The starting design is an 88-residue helical minibinder aimed at Immunity protein 50 from Streptomyces. Every structure and binding outcome described here is computed, not measured.

Target: MQWITLLNNPEGINAIYLQDPPDLHGVRIHEVSLQVEGPTLKLRFDLPAHPDHPPRKWLAQKYNTVQVELSFSGLKSISLSGFGTDISTDVSLTGEDGVNVKATSAGFHLQANATTAFVSKLSAYANEL

Starting design: SPIKLLEKVMELAKKIATDVGIEEALKLLEYIKKVPDSELTYDKVVYYMDFITFILKKYASKFTDEEKKLLNEIKQIKAKLIIDGNNN

Co-folded model of the target and the binder:
């Protein structure tokens, strides 16, 4: 709930989670990307809860896991260390001087401040649960 | 297509920015018009759409009902685009 209030474009998430979108606890990071344009930090991970209002296309494919890419643009600062192939972390967004993101776990540290945060992609796939 | 959706967003944004007098938005729209289609990747399209709406939202308290409707239309175009990269 709180993390989506800091997004410039929450409408996509609100369209597939009519109740409460999940908190970002113990999420698996699939990608961390830095781009000069913006400059922008991108963070891609799975949401830890199934959508309660999925698009028809996702129902037809029996997709049950939502993957989100967050973009943090107008990047003012970034600290990143310990990147690897198996990252599970809490992701925290706060609204001080724009948007701050922090994701820290054993062996992984990401902290950044940006002017704005937005969802740049929502996708889904079938997870074998 | 993402480029056609960006063109629609830019059309709607120009109507708002012209009526309200948002110079920052008009400058951004002119910049984007000069970007060749071959350089407009999905990531750039989404970034530009987000940047456009970020600027417009700063002035939303000054919008007429018509301009609020146009902003909502832009927001819906953005939401549809980001779900599976316009595969709705």
């Amino acid at each position: 709930m709180q993390w989506i209030t800091l997004l410039n474009n929450p409408e996509g998430i609100n369209a597939i989670y009519l109740q409460d979108p999940p908190d970002l606890h113990g999420v698996r990071i699939h990608e961390v990307s830095l781009q000069v344009e913006g400059p922008t930090l991108k963070l891609r991970f799975d949401l830890p809860a199934h959508p309660d209002h999925p698009p028809r296309k996702w129902l037809a494919q029996k997709y049950n896991t939502v993957q989100v890419e967050l973009s943090f643009s107008g990047l003012k600062s970034i600290s990143l260390s310990g990147f690897g192939t198996d990252i599970s972390t809490d992701v925290s967004l706060t609204g001080e001087d724009g948007v701050n993101v922090k994701a820290t776990s054993a062996g992984f540290h990401l902290q950044a401040n940006a002017t704005t945060a937005f969802v740049s992609k929502l996708s889904a796939y079938a997870n074998e649960l | 297509s993402p480029i056609k959706l960006l063109e629609k967003v830019m059309e709607l944004a120009k109507k708002i920015a012209t009526d309200v007098g948002i110079e920052e938005a008009l400058k951004l729209l002119e910049y984007i018009k000069k970007v060749p289609d071959s350089e407009l990747t999905y990531d750039k399209v989404v970034y530009y759409m987000d940047f456009i709406t970020f600027i417009l939202k700063k002035y939303a308290s000054k919008f007429t009902d018509e301009e609020k409707k146009l902003l909502n239309e832009i927001k819906q175009i953005k939401a549809k685009l980001i779900i599976d990269g316009n595969n709705n």

The binder's third helix lies across the target's strands. Its Val46 and Asp50 rest on target Phe118, and its Asp50, Thr53 and Lys57 hydrogen-bond to Asn8 in a target loop. Binder Asp43 and Lys44 form salt bridges with target Lys42 and Glu37, respectively. At the end of the fourth helix and in the tail beyond, binder Ile82 and Asp84 make backbone hydrogen bonds with target Leu122.

## Step 1: D43S/K78R

D43S/K78R gives a far poorer predicted binder. In the third helix, Ser43 gives up the salt bridge to target Lys42. In the fourth, Lys78 only grazes target Asn8 and Asn9, whereas Arg78 hydrogen-bonds to the target backbone at Val119 and Ser120. The lost charge pair may outweigh these bonds, though either edit could be responsible.

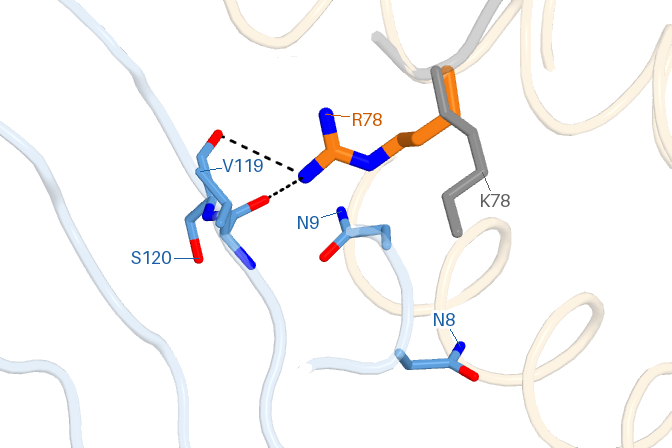
K78R near target Asn8, Asn9, Val119 and Ser120, with the old side chain gray, the new one orange and target residues blue. Only one of the repeated predictions is pictured each time, with dashes for its possible hydrogen bonds; only those that persist from model to model count as bonds in the text.

## Step 2: D50F/Q76Y

D50F/Q76Y is predicted to be severely damaging. Phe50 still lies on target Phe118 but loses the hydrogen bonds to target Asn8, a plausible cost of setting a nonpolar ring beside an amide. Tyr76, in the fourth helix, loses only a glancing contact with target Glu11.

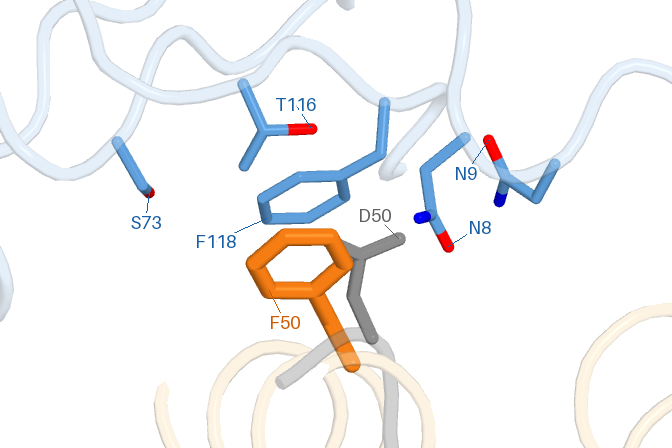
D50F with target Asn8, Asn9 and Phe118.

## Step 3: F51M/N86P

With F51M/N86P, the design is more likely to bind, by the model, and becomes the working design. In the tail, Pro86 settles against target Lys121, where asparagine has no lasting contact; proline may also stiffen this loop. Neither residue at third-helix position 51 steadily touches the target, although an indirect effect remains possible.

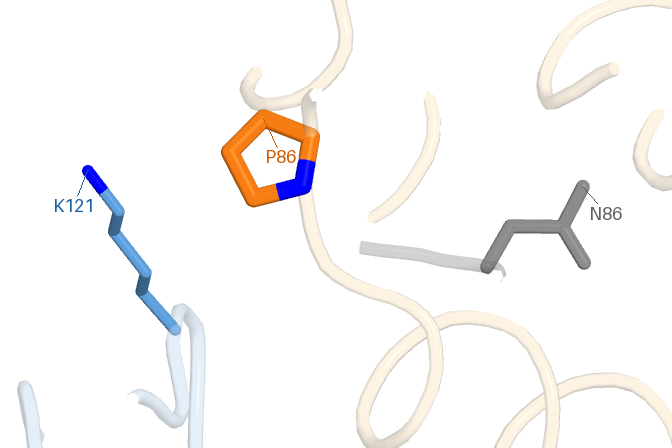
N86P beside target Lys121, with the old binder overlaid on the new pose.

## Step 4: V46L/D50L/K75A

V46L/D50L/K75A makes a much poorer predicted binder. Leu46 keeps the contacts with target Phe118 and Ser120, and Ala75 in the fourth helix still meets target Glu11. Leu50 lies against target Asn9 and Phe118 but, like Phe50, drops the bonds to Asn8, making it the likeliest cause.

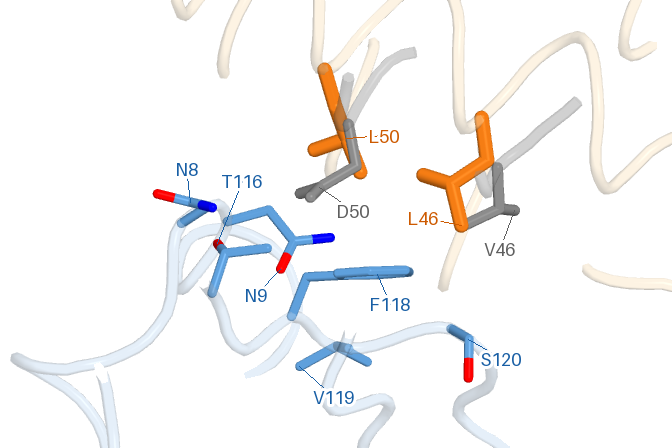
D50L and V46L with target Asn8, Phe118 and Ser120.

## Step 5: D50N/I82V

D50N/I82V is predicted to be tolerated, with no clear gain, and is not kept. Asn50 preserves the hydrogen bonds to target Asn8, suggesting that the negative charge is dispensable. Val82 covers target Val119, Ser120 and Leu122 as isoleucine does, and restores the starting design's backbone bond to Leu122.

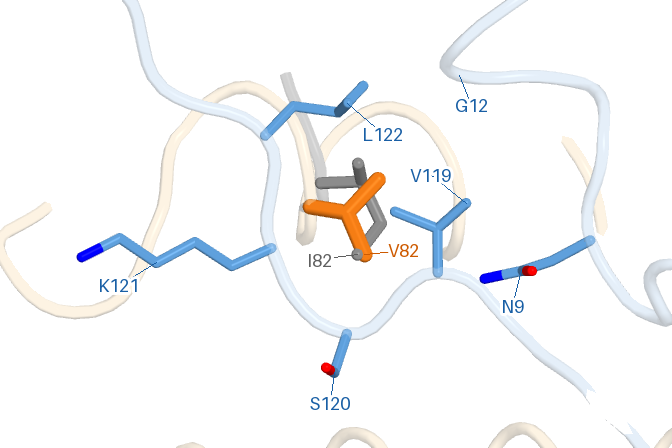
I82V with target Val119, Ser120 and Leu122.

## Step 6: L5Q/K78I/I82V

L5Q/K78I/I82V is predicted to be advantageous, and all three edits join the working design. Ile78 rests on target Asn9, which lysine hardly reaches, while Val82 again pairs with the backbone of target Leu122. Position 5, in the first helix, stays clear of the target. A better-seated fourth helix may explain the gain, but no single edit can be credited.

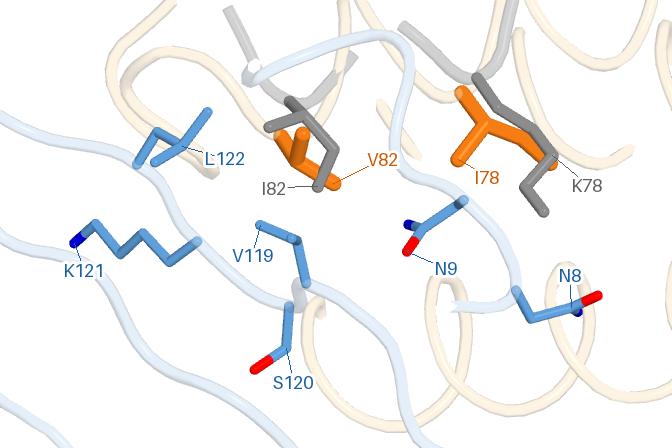
I82V and K78I with target Asn9, Val119 and Leu122.

## Step 7: D43I/P86W

After D43I/P86W, the design is less likely to bind, by the model. Ile43 cannot form the salt bridge to target Lys42 and merely brushes target Gln35. Trp86 trades a faint contact with target Lys121 for packing on target Pro55, while binder Asp84 loses contacts with target Trp58. Either site could carry the cost.

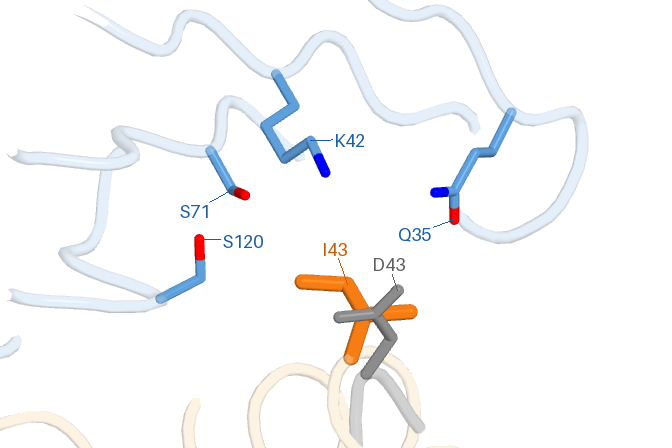
D43I with target Gln35 and Lys42.

## Step 8: Y42M/K57H

Y42M/K57H yields a poorer predicted binder. Both third-helix edits remove hydrogen bonds to the target's backbone. Met42 lacks tyrosine's hydroxyl and lets go of target Ser120. His57 still bonds to target Asn8 but no longer to its backbone, perhaps because it is shorter than lysine.

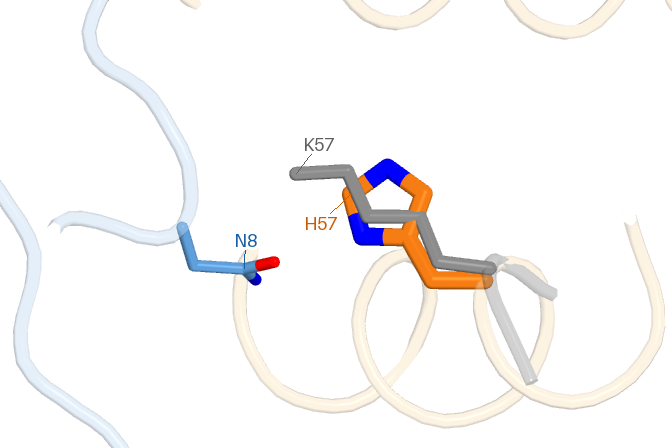
K57H beside target Asn8.

## Step 9: Y47E/V82I

Y47E/V82I leaves the design about as likely to bind, by the model, and is set aside. In the third helix, Glu47 gives up tyrosine's packing on target Glu37, Gly38 and Ser73. Ile82 touches target Leu122 without the backbone bond. Binder Tyr42's hydrogen bond and Asp43's salt bridge also go, so neither seems indispensable. A regained salt bridge from Lys44 to target Glu37 may compensate.

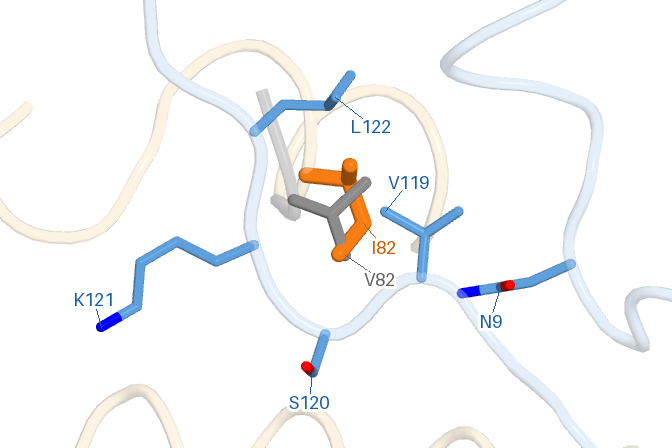
V82I with target Val119 and Leu122.

## Step 10: D50N/E66K/I78D

D50N/E66K/I78D is predicted to be neutral and is not carried forward. Asn50 keeps the bonds to target Asn8, though not aspartate's bond to target Thr116. Asp78 stays against target Asn9 and adds a hydrogen bond, so this site appears to accept polar as well as nonpolar side chains. Position 66, in the fourth helix, remains outside the interface.

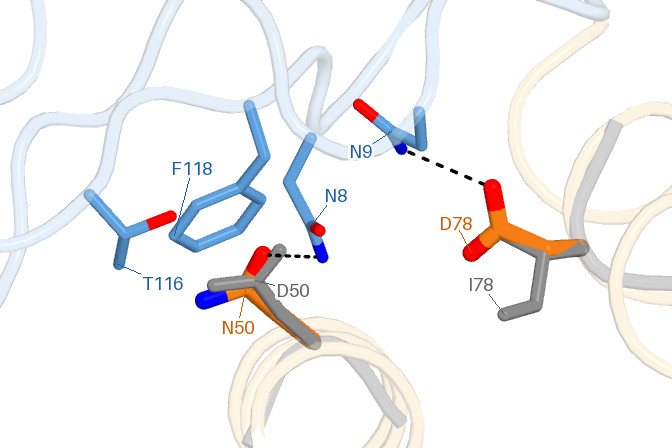
D50N and I78D with target Asn8, Asn9 and Phe118.

## Step 11: D50N/G85I

D50N/G85I produces a better predicted binder and the new working design. Asn50 holds target Asn8 and now also leans on target Asn9. In the tail, glycine only skims target Lys121 and Leu122, whereas Ile85 offers a nonpolar side chain to target Pro55 and Lys57. D50N brings no gain in its earlier combinations, which hints at a role for Ile85 or for the pair together.

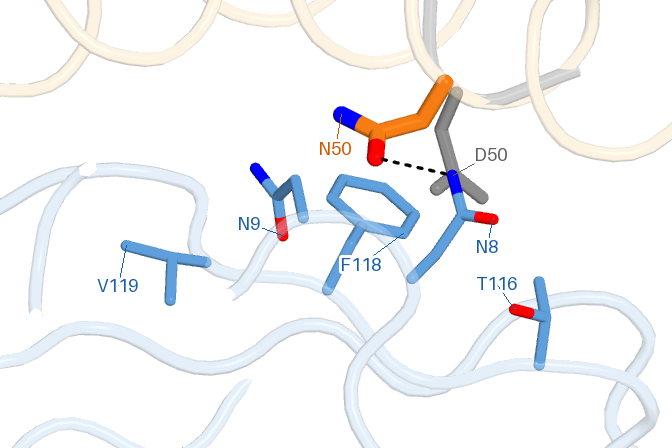
D50N with target Asn8, Asn9 and Phe118.

## Step 12: N50W/I85Y

N50W/I85Y makes the design far less likely to bind, by the model. Trp50 keeps its backbone bond to target Asn8 and gains a bond to target Val119, but loses the side-chain bond to Asn8. Tyr85 leaves target Pro55 and Lys57. Both rings may be too bulky for their sites.

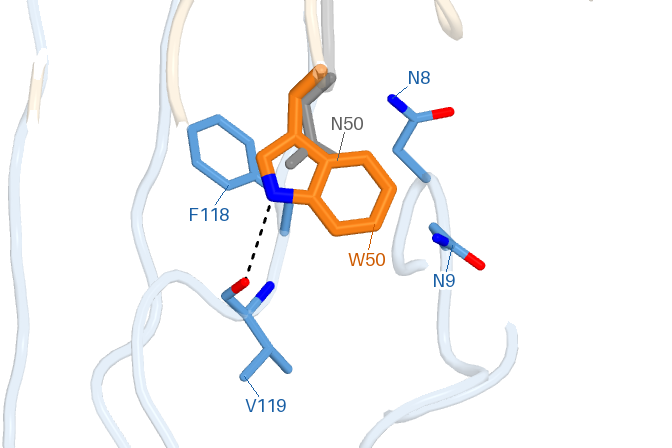
N50W with target Asn8, Phe118 and Val119.

## Step 13: P2Y/K62E/I85G

P2Y/K62E/I85G gives a comparable predicted binder, so the working design stands. Positions 2 and 62, in the first and third helices, have no stable target contact before or after. Gly85 forfeits the packing on target Pro55 and Lys57, while binder Asp84 rearranges against target Trp58. This cautions against crediting the earlier gain to Ile85 alone.

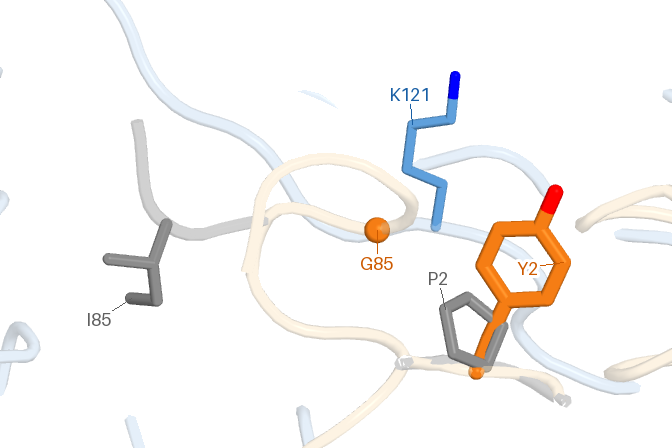
I85G and P2Y with target Lys121, the old binder overlaid on the new pose.

## Step 14: K75E/D84E

K75E/D84E is predicted to be tolerated, without benefit, and is not adopted. Glu75 still lies against target Glu11 despite their like charges. Glu84 retains aspartate's bonds to target Trp58 and Leu122, probably because they run through the binder's backbone.

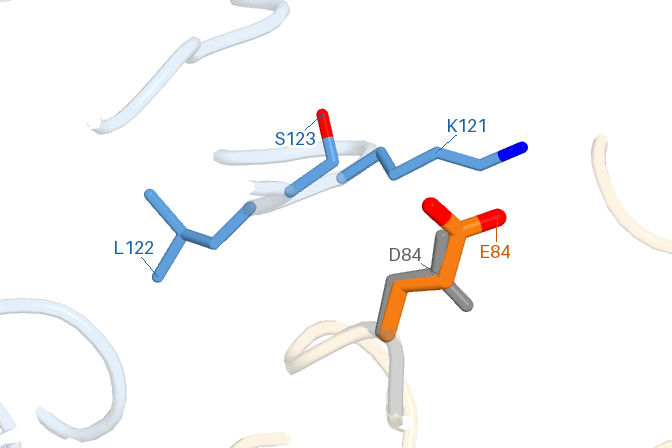
D84E with target Lys121, Leu122 and Ser123.

## Step 15: F54L/V82D

F54L/V82D is predicted to be highly damaging. Asp82 hydrogen-bonds to target Asn9, abandoning valine's packing on target Val119 and Ser120 and its backbone bond to Leu122. In the third helix, the smaller Leu54 keeps target Thr116 but loses Thr115. A charge at the packed position 82 is probably the larger problem.

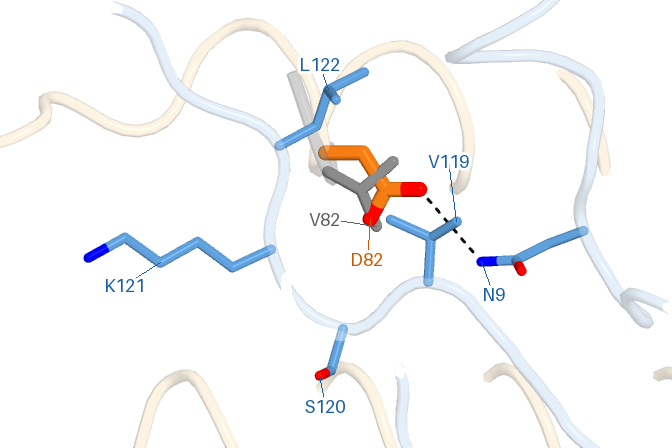
V82D with target Asn9, Val119 and Leu122.

## Step 16: K27S/Y31F/V82I

K27S/Y31F/V82I gives an essentially unchanged predicted binder and is not kept. Positions 27 and 31, in the second helix, stay off the interface. Ile82 reproduces valine's contacts with target Val119, Ser120 and Leu122, as suits two similar branched side chains.

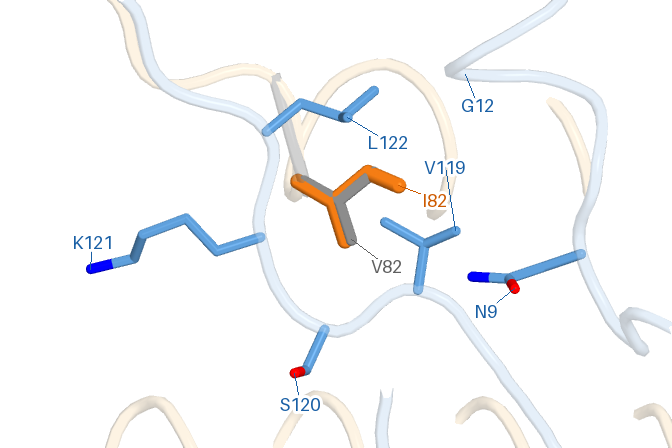
V82I with target Val119, Ser120 and Leu122.

## The final design and what the target wants

The best design is that of step 11, carrying L5Q/D50N/F51M/K78I/I82V/G85I/N86P. It is a far better predicted binder than the start, and its interface is modelled with confidence.

Final design: SPIKQLEKVMELAKKIATDVGIEEALKLLEYIKKVPDSELTYDKVVYYMNMITFILKKYASKFTDEEKKLLNEIKQIIAKLVIDIPNN

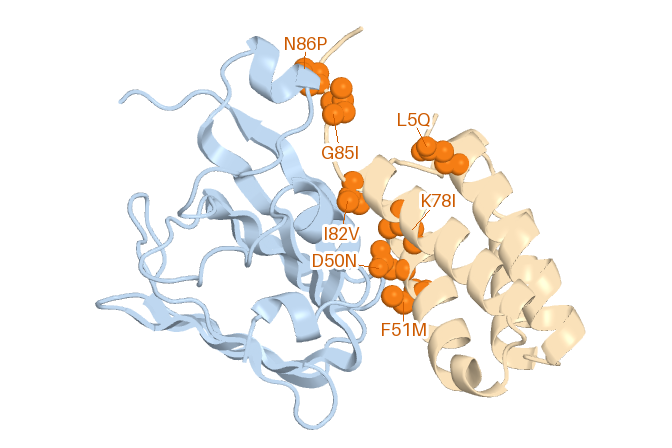
The final complex, with the target pale blue, the binder pale orange and side chains that differ from the start as orange spheres.

The predictions favor a small hydrogen-bonding residue, Asn or Asp, at binder position 50, against target Asn8 and Phe118. They also favor Val or Ile at 82, resting on target Val119, with the nearby binder backbone paired to target Leu122. Binder Tyr42, Asp43 and Lys57 appear worth keeping for their polar bonds, and Phe54 for its packing. Ile78, Ile85 and Pro86 add packing in the improved designs, though none is tested alone. Positions 47, 75 and 84 seem more forgiving, each accepting glutamate.

The main things to avoid are a large hydrophobic residue at 50 and aspartate at 82, since every design carrying either is a far poorer predicted binder.